# Substitutions in a minibinder against a mycobacterial thioredoxin domain

A proline in a loop of the target, flanked by valine and threonine, formed the ledge on which a helix of the starting binder rested. The target was a thioredoxin domain-containing protein from Mycobacteriaceae, possibly just one domain of it, and the design was a 67-residue minibinder.

Target sequence: MSETRSFTPHRWAGVTAVMLAAGALTACGQSATTSNPTSPPHANATTQATAATLTTVDGKTVELPAAAPTAILFFSYGCGECVGGGKSLAAARAAVEKAGGSAKFLAVDIVPTEKPADVRHFLDQIGGTSLPAVVDTNGALTSRYQVTAPTTALVIDPSGQISYRGHAPSQDQILAALGSSAAR

Starting binder: DPFFRLSSREWREFSPEDFPAFIEMQIEFLRLPASREEQREGMRYFLENRGDLSEAFRRVMRRLKNR

In silico complex, binder last:
């Protein structure tokens, strides 16, 4: 006979944003005579993912998006479920390489305080010691791709769109997702 | 030697709304070099109180202040 009283939201969010006068006066959805000269081309919600250069734990660079579809596993060190997903990713990479495919593979450690040594240990556990891997030290990757749990896998196509999102996928699920994104 | 670890069970206790706050706490740990014990205590409190980051963060900061 107990009630959890954890319904209270944390009080960290009390942000008062005061905006200066926005240009909303002119751009406010009326296309009278002024819409012609004023409307800069807004990127129109294609919301193209900004390309980013990532530095792997072994000091190499990786582009995301890449010119080919990229399969990503988000993990944390000590997450036992992540090891199974990591083995699936490593096996999918091996299969793509054997077939001469161009898909890319990346492991992302979601915990900012984890170290390159923790990542290398994880790569050893999954049999993927050459798999490119990064630590998301500023939370930018998890924020950008809306990842909120480890063992989340994505496929990011060359346009930067998420073409697959799943939890703990098998090797075959990863390969199927890459085939769809590869469009070949 | 892992710096800080969550088990799979502990991760399953996160709501999607708690994850950004967890990331913010982790980034603060990088700015203020808290010990592993201090980080574990704050995280344990966070998990036990269903993501009450205000109190978990205050516990970590109180420990750092008392060093």
């Amino acid at each position: 006979m107990s009630e959890t009283r954890s319904f209270t939201p944390h009080r960290w969010a009390g942000v008062t944003a005061v905006m200066l006068a926005a240009g909303a006066l002119t751009a406010c959805g009326q296309s009278a005579t002024t819409s012609n000269p004023t409307s800069p081309p807004h990127a129109n919600a294609t919301t193209q993912a900004t390309a980013a250069t990532l530095t792997t734990v072994d000091g190499k660079t990786v582009e995301l998006p890449a010119a080919a579809p990229t399969a990503i596993l988000f993990f944390s060190y000590g997450c036992g479920e992540c090891v199974g997903g990591g083995k699936s990713l490593a096996a999918a990479r091996a299969a793509v390489e054997k077939a001469g495919g161009s898909a890319k593979f990346l492991a992302v450690d979601i915990v900012p305080t984890e170290k390159p040594a923790d990542v290398r240990h994880f790569l050893d556990q999954i049999g993927g010691t050459s798999l490119p891997a990064v630590v998301d030290t500023n939370g930018a990757l998890t924020s950008r791709y809306q990842v909120t749990a480890p063992t989340t896998a994505l496929v990011i196509d060359p346009s930067g769109q998420i073409s697959y999102r799943g939890h703990a996928p098998s090797q075959d699920q990863i390969l199927a997702a890459l085939g769809s994104s590869a469009a070949r | 030697d892992p710096f800080f670890r969550l088990s799979s069970r502990e991760w399953r206790e996160f709501s999607p709304e708690d994850f950004p706050a967890f990331i913010e706490m982790q980034i603060e740990f990088l700015r203020l070099p808290a010990s592993r014990e201090e980080q574990r205590e704050g995280m344990r409190y966070f998990l036990e109180n269903r993501g009450d980051l205000s109190e978990a963060f205050r516990r970590v900061m109180r420990r750092l202040k008392n060093r």

In the starting model, Ile23, Gln26, Ile27 and Leu30 of the binder's second helix gathered around that proline, target Pro112. Binder Trp11 and Phe19 lay against target Ile110 and nearby loops, while binder Ser8 hydrogen-bonded to the backbone of target Gly80 and Glu81.

All structures and binding outcomes here were predicted, and none was measured. Each step was built on and compared with the best design so far, called the reference.

## Step 1: Gly42Ala

Gly42, in the binder's third helix, had no lasting contact with the target. With alanine there, the design ranked higher and became the reference. Ala42 made no lasting contact either, but the binder settled differently. Alanine favors helices more than glycine does, so it may have steadied the fold.

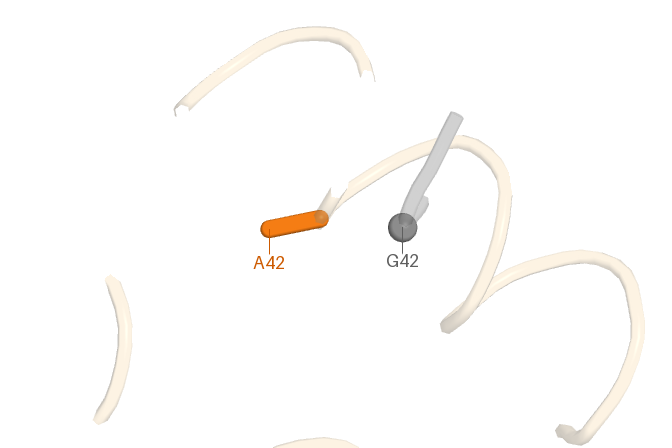
Gly42Ala, with the old side chain gray and the new one orange; target residues, blue in close-ups, are too distant to appear here. Each close-up shows one of several predicted models, with close polar atoms joined by dashes; only those that persist from model to model count as bonds in the text.

## Step 2: Leu6Tyr + Pro16Tyr + Gln26His

Binder Leu6 grazed the target loop from Ser76 to Cys79, and binder Pro16 rested on target Thr148. Binder Gln26 lay across target Val111, Pro112 and Thr113, hydrogen-bonding to the last. Predicted affinity fell sharply, and the variant was dropped. It could not be placed reliably on the target. The new rings may have crowded the interface, but their effects could not be separated.

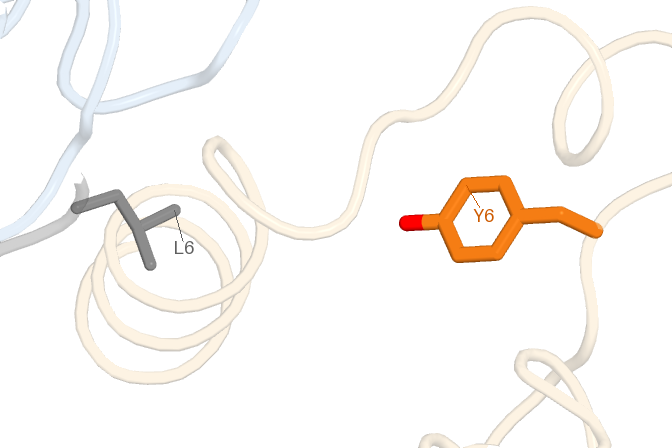
Leu6Tyr, overlaid on the earlier pose, with no target residue near enough to draw.

## Step 3: Phe3Tyr + Leu6Trp

In the binder's opening loop, Phe3 leaned on target Thr113, and Leu6 skimmed target Ser76 to Cys79. The pair underperformed in silico and was discarded. Tyr3 had no stable partner, and Trp6 only brushed target Tyr77 to Cys79 and Val111. The binder moved, taking its Pro16 off target Thr148, which suggested that the added bulk displaced it without filling a pocket.

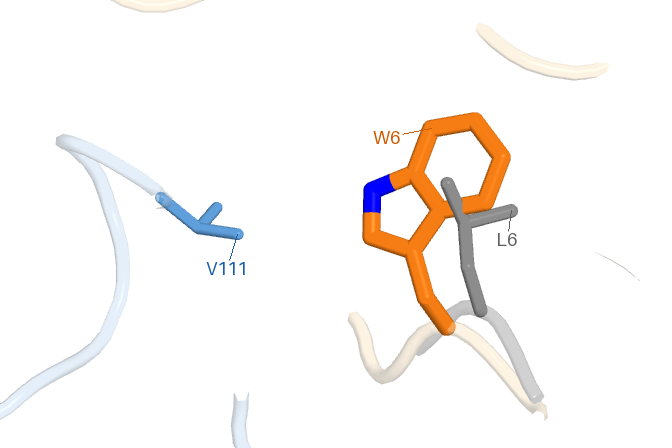
Leu6Trp beside target Val111.

## Step 4: Phe22Tyr + Gln26Gly + Leu30Lys

These residues of the binder's second helix covered target Val111 to Thr113: Phe22 met the valine, Leu30 the proline and threonine, and Gln26 the whole stretch. The variant ranked far lower, so the reference stood. No dependable binding mode emerged. Adding polarity while deleting a side chain may have disrupted this face, though no single substitution could be blamed.

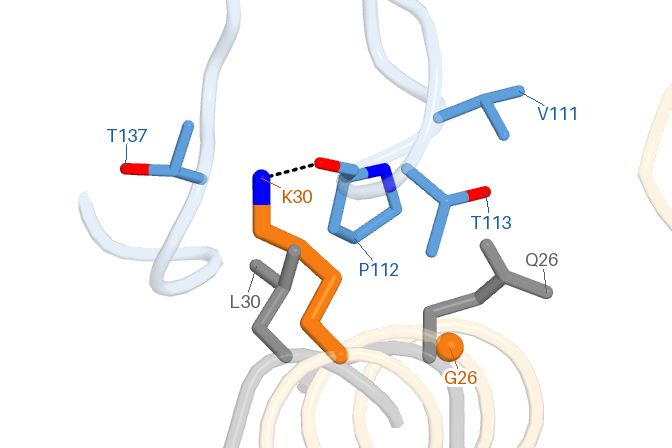
Leu30Lys and Gln26Gly with target Val111, Pro112, Thr113 and Thr137.

## Step 5: Glu24Arg

Glu24, also in the binder's second helix, had no regular partner on the target. Reversing its charge was predicted to be harmful, and the glutamate stayed. Arg24 found no partner either, although the binder's position changed. The contacts did not explain the loss.

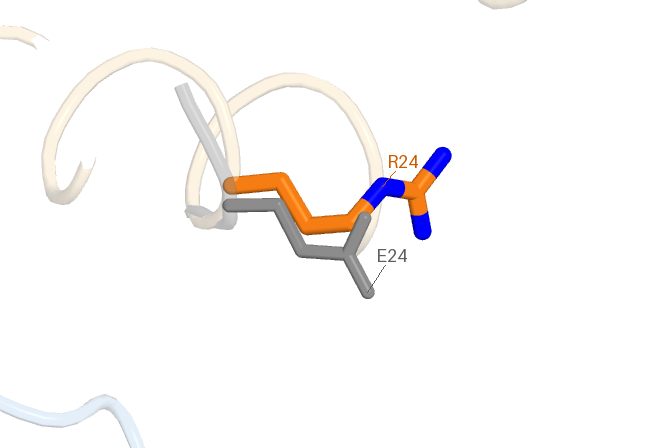
Glu24Arg, with no target residue in drawing range.

## Step 6: Glu28Tyr + Leu30Ala

Farther along that helix, Glu28 held no stable contact, while Leu30 pressed against target Pro112 and Thr113. Predicted affinity rose, and both substitutions were carried forward.

In a shifted pose, Tyr28 met Trp12 on a target helix, Ala30 only grazed target Thr113, and binder Phe19 gained contact with target Val147. An aromatic ring suits tryptophan's broad face, and the smaller alanine may have let the binder tilt toward it. Either substitution, or both, could have supplied the gain.

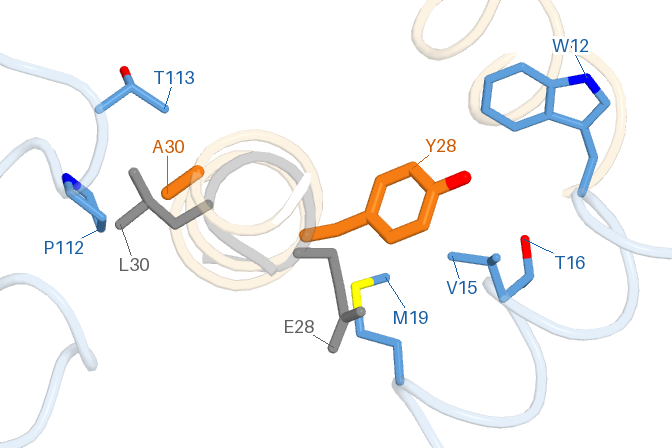
Leu30Ala and Glu28Tyr, with the old binder overlaid on the new pose, near target Trp12, Val15, Met19, Pro112 and Thr113.

## Step 7: Arg5Tyr

Arg5, in the binder's opening loop, lay against target Tyr77 and Gly78. Tyrosine was predicted to diminish binding greatly and was not kept. The variant had no trustworthy placement. Because this substitution came alone, it suggested that the position needed arginine's flexible reach or positive charge, neither of which a rigid ring supplies.

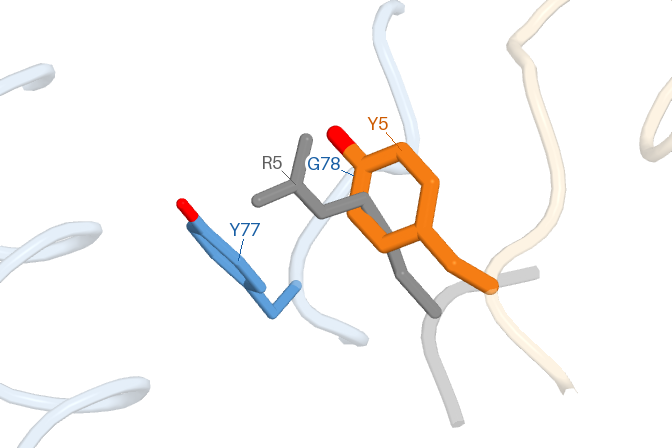
Arg5Tyr with target Tyr77 and Gly78.

## Step 8: Ala21Phe + Gln26Gly

In the binder's second helix, Ala21 had no consistent contact, while Gln26 still spanned target Val111 to Thr113 and hydrogen-bonded to the threonine. The combination ranked far lower and was set aside. Its position on the target was uncertain. Glycine can loosen a helix and phenylalanine adds bulk, but any such cost might have been specific to this version of the binder.

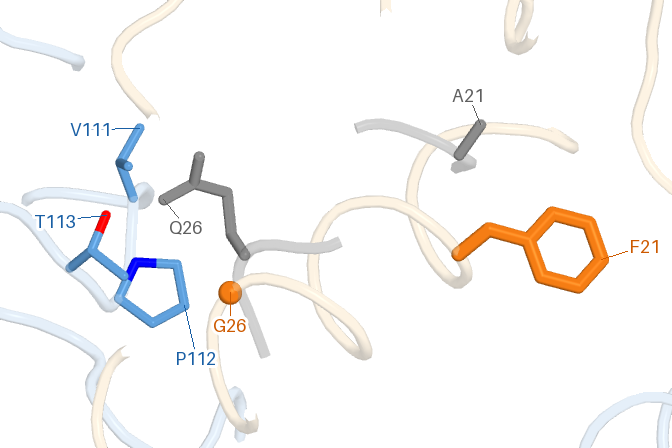
Gln26Gly and Ala21Phe with target Val111, Pro112 and Thr113.

## Step 9: Glu24Arg + Gln26Gly + Lys65Leu

By now binder Glu24 touched target Met19. Gln26 retained its hold on target Val111 to Thr113, and Lys65, in the binder's fourth helix, had no stable target contact. This trio outperformed the reference in silico and replaced it.

Arg24 lay against target Leu20, Gly26 just skimmed target Pro112 and Thr113, and binder Phe19 gained target Ala149. The glutamine's hydrogen bond was therefore dispensable here. Glu24Arg had ranked lower alone in step 5, so the altered pose or its companion substitutions may have changed its effect.

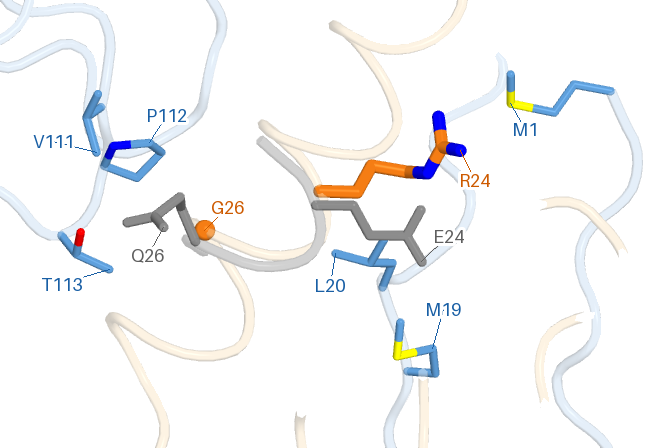
Gln26Gly and Glu24Arg with target Met19, Leu20 and Val111 to Thr113.

## Step 10: Ala21Phe

Binder Ala21, still without a target partner, was now replaced alone. The substitution was predicted to be harmless but no improvement, and the reference kept alanine. Phe21 reached target Met19, showing that an extra contact need not bring a gain. This variant contained both substitutions from step 8, so that earlier loss apparently depended on the surrounding sequence.

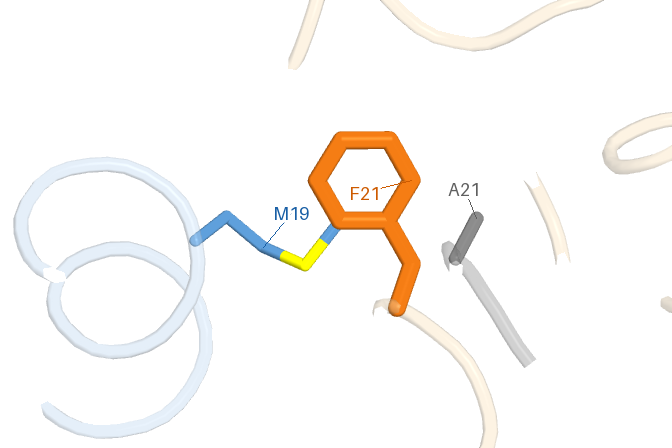
Ala21Phe beside target Met19.

## Step 11: Ser8Thr + Trp11Met

In the binder's first helix, Ser8 hydrogen-bonded to the backbone of target Gly80 and Glu81. Trp11 nestled among target Ser76, Ile110, Val111 and Pro150, with a hydrogen bond to the serine. Predicted affinity dropped steeply, and the pair was rejected.

No convincing complex was modelled. Methionine lacks tryptophan's flat ring and hydrogen-bond donor, while threonine's extra methyl could hinder a close approach to backbone. Either might have undone this anchor.

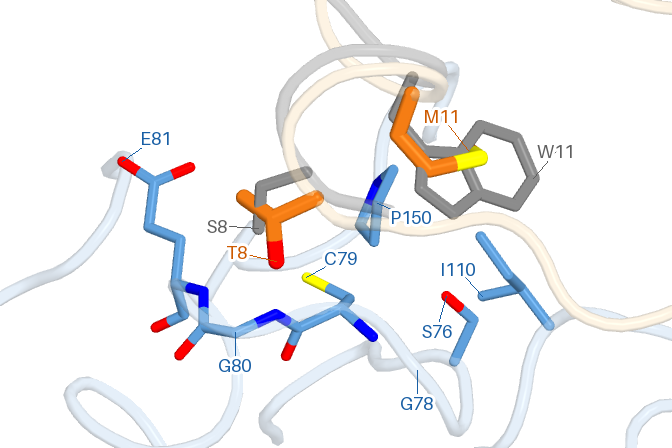
Trp11Met and Ser8Thr, overlaid on the earlier pose, with target Ser76, Gly80, Glu81, Ile110 and Pro150.

## Step 12: Leu53Phe

Leu53 sat in a binder loop with no persistent target contact. Phenylalanine there underperformed badly in silico, leaving the reference unchanged. The binder no longer docked reliably. Interface contacts offered no explanation, though the larger ring may have disturbed the binder's own packing.

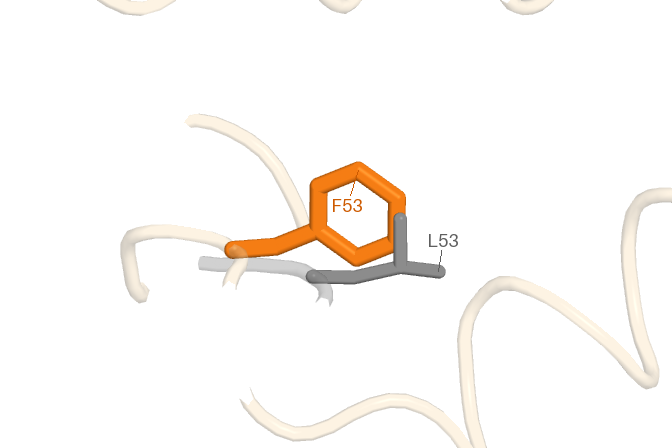
Leu53Phe, with no target residue close enough to show.

## Step 13: Leu6Ile + Ile27Val

Binder Leu6 lightly touched target Ser76 to Cys79, and binder Ile27 sat against target Pro112 and Asn138. These substitutions were predicted to be very harmful, and neither was retained. Both new residues kept the same partners, but binder Phe19 lost target Ala149. Altered branching and a shorter side chain may have loosened the fit, although the contacts hardly accounted for so large a fall.

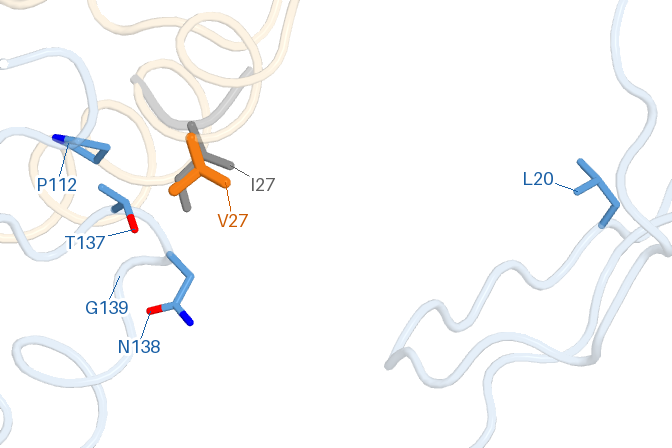
Ile27Val with target Leu20, Pro112 and Thr137 to Gly139.

## Step 14: Glu41Tyr + Phe46Trp

On the binder's third helix, Glu41 brushed target Trp12 and Phe46 rested on target Met19. The variant ranked lower and was abandoned. Neither new ring held a contact, the pose changed, and binder Ala42 and Phe19 lost target Trp12 and Ala149, respectively. The larger side chains probably fitted poorly against the target helix.

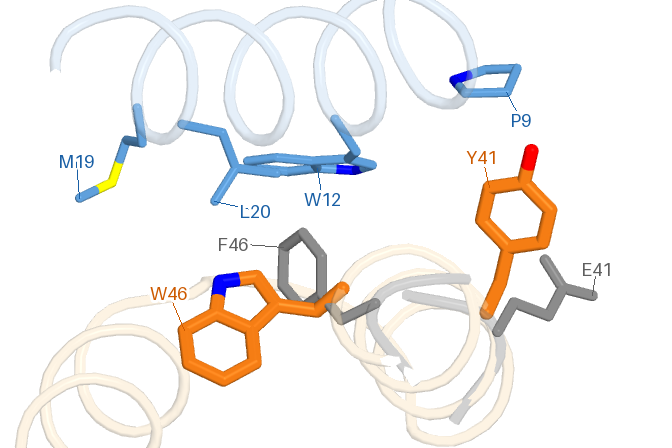
Phe46Trp and Glu41Tyr with target Pro9, Trp12, Met19 and Leu20.

## Step 15: Pro20Arg + Pro33Asp

Neither Pro20, in the binder's second helix, nor Pro33, in the following loop, engaged the target consistently. Replacing both was predicted to boost binding, and the variant became the reference.

Arg20 hydrogen-bonded to the side chain of target Thr142 and the backbone of target Thr142 and Val147, and also lay against target Ser143. Asp33 found no partner. As the pose adjusted, binder Pro2 gained target Tyr77, Glu114 and Asp118, while binder Phe4, Arg5 and Phe22 lost target Thr113, Gly78 and Val111, respectively. Arginine donates hydrogen bonds readily to exposed loop carbonyls, a plausible source of the gain, but it was never tested apart from Asp33.

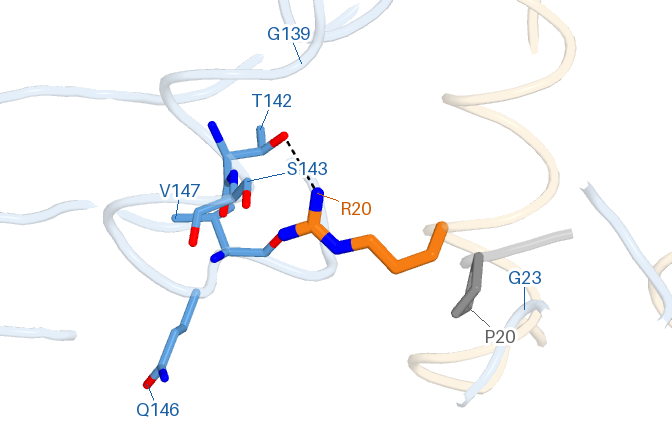
Pro20Arg with target Thr142, Ser143, Gln146 and Val147.

## Step 16: Pro2Leu + Phe29Arg + Leu32Gln

Pro2, in the binder's opening loop, sat among target Tyr77, Glu114 and Asp118, while Phe29 and Leu32 of its second helix covered target Trp12. Predicted affinity fell a long way, and the reference held.

Leu2 and Gln32 made no stable contact, and Arg29 turned to target Thr113. Binder Phe4 and Ala30 came away from the target's Val111 to Thr113 loop, though binder Arg5 gained a salt bridge to target Asp118. Stripping nonpolar cover from the target tryptophan likely contributed to the loss.

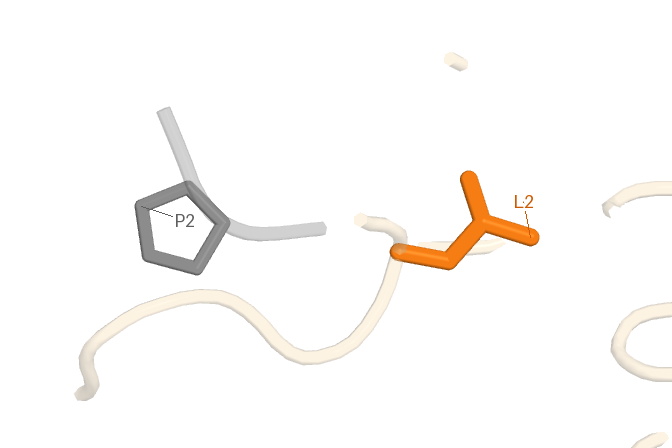
Pro2Leu, with the old binder overlaid on the new pose and no target residue near enough to draw.

## The final design

The best design came from step 15 and ranked far higher than the start, with a confidently predicted interface. It carried Pro20Arg + Glu24Arg + Gln26Gly + Glu28Tyr + Leu30Ala + Pro33Asp + Gly42Ala + Lys65Leu.

Final binder: DPFFRLSSREWREFSPEDFRAFIRMGIYFARLDASREEQREAMRYFLENRGDLSEAFRRVMRRLLNR

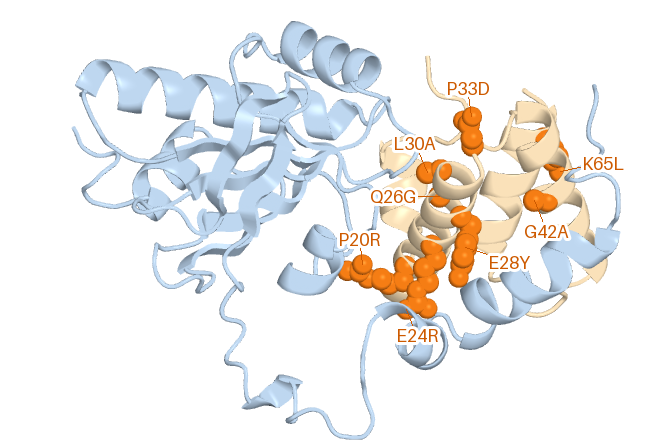
The final complex, with the target pale blue, the binder pale orange and side chains that differ from the start as orange spheres.

## What this target wants from a binder

On the target's loops, the predictions favored keeping the binder's original anchors: a small hydrogen-bonding serine at position 8, tryptophan at 11, phenylalanine at 19, and arginine at 5 beside target Tyr77. They also favored nonpolar side chains at binder positions 23, 27 and 30 around target Pro112, and a design with arginine at 20 reaching the backbone of target Thr142 and Val147.

On the target's helix, the favored surface was largely aromatic and nonpolar. Binder Phe29, Leu32, Ala42, Tyr45 and Phe46 surrounded target Trp12, binder Tyr28 met target Val15, and binder Glu38 formed a salt bridge with target Arg11.

The predictions disfavored tyrosine at binder position 5 and phenylalanine at 53. They also disfavored combinations that altered binder Leu6, replaced Ser8 and Trp11, enlarged positions 41 and 46, or made 29 and 32 polar. Results at binder positions 21, 24 and 26 varied with the rest of the sequence, so substitutions there deserve a fresh prediction whenever the design changes.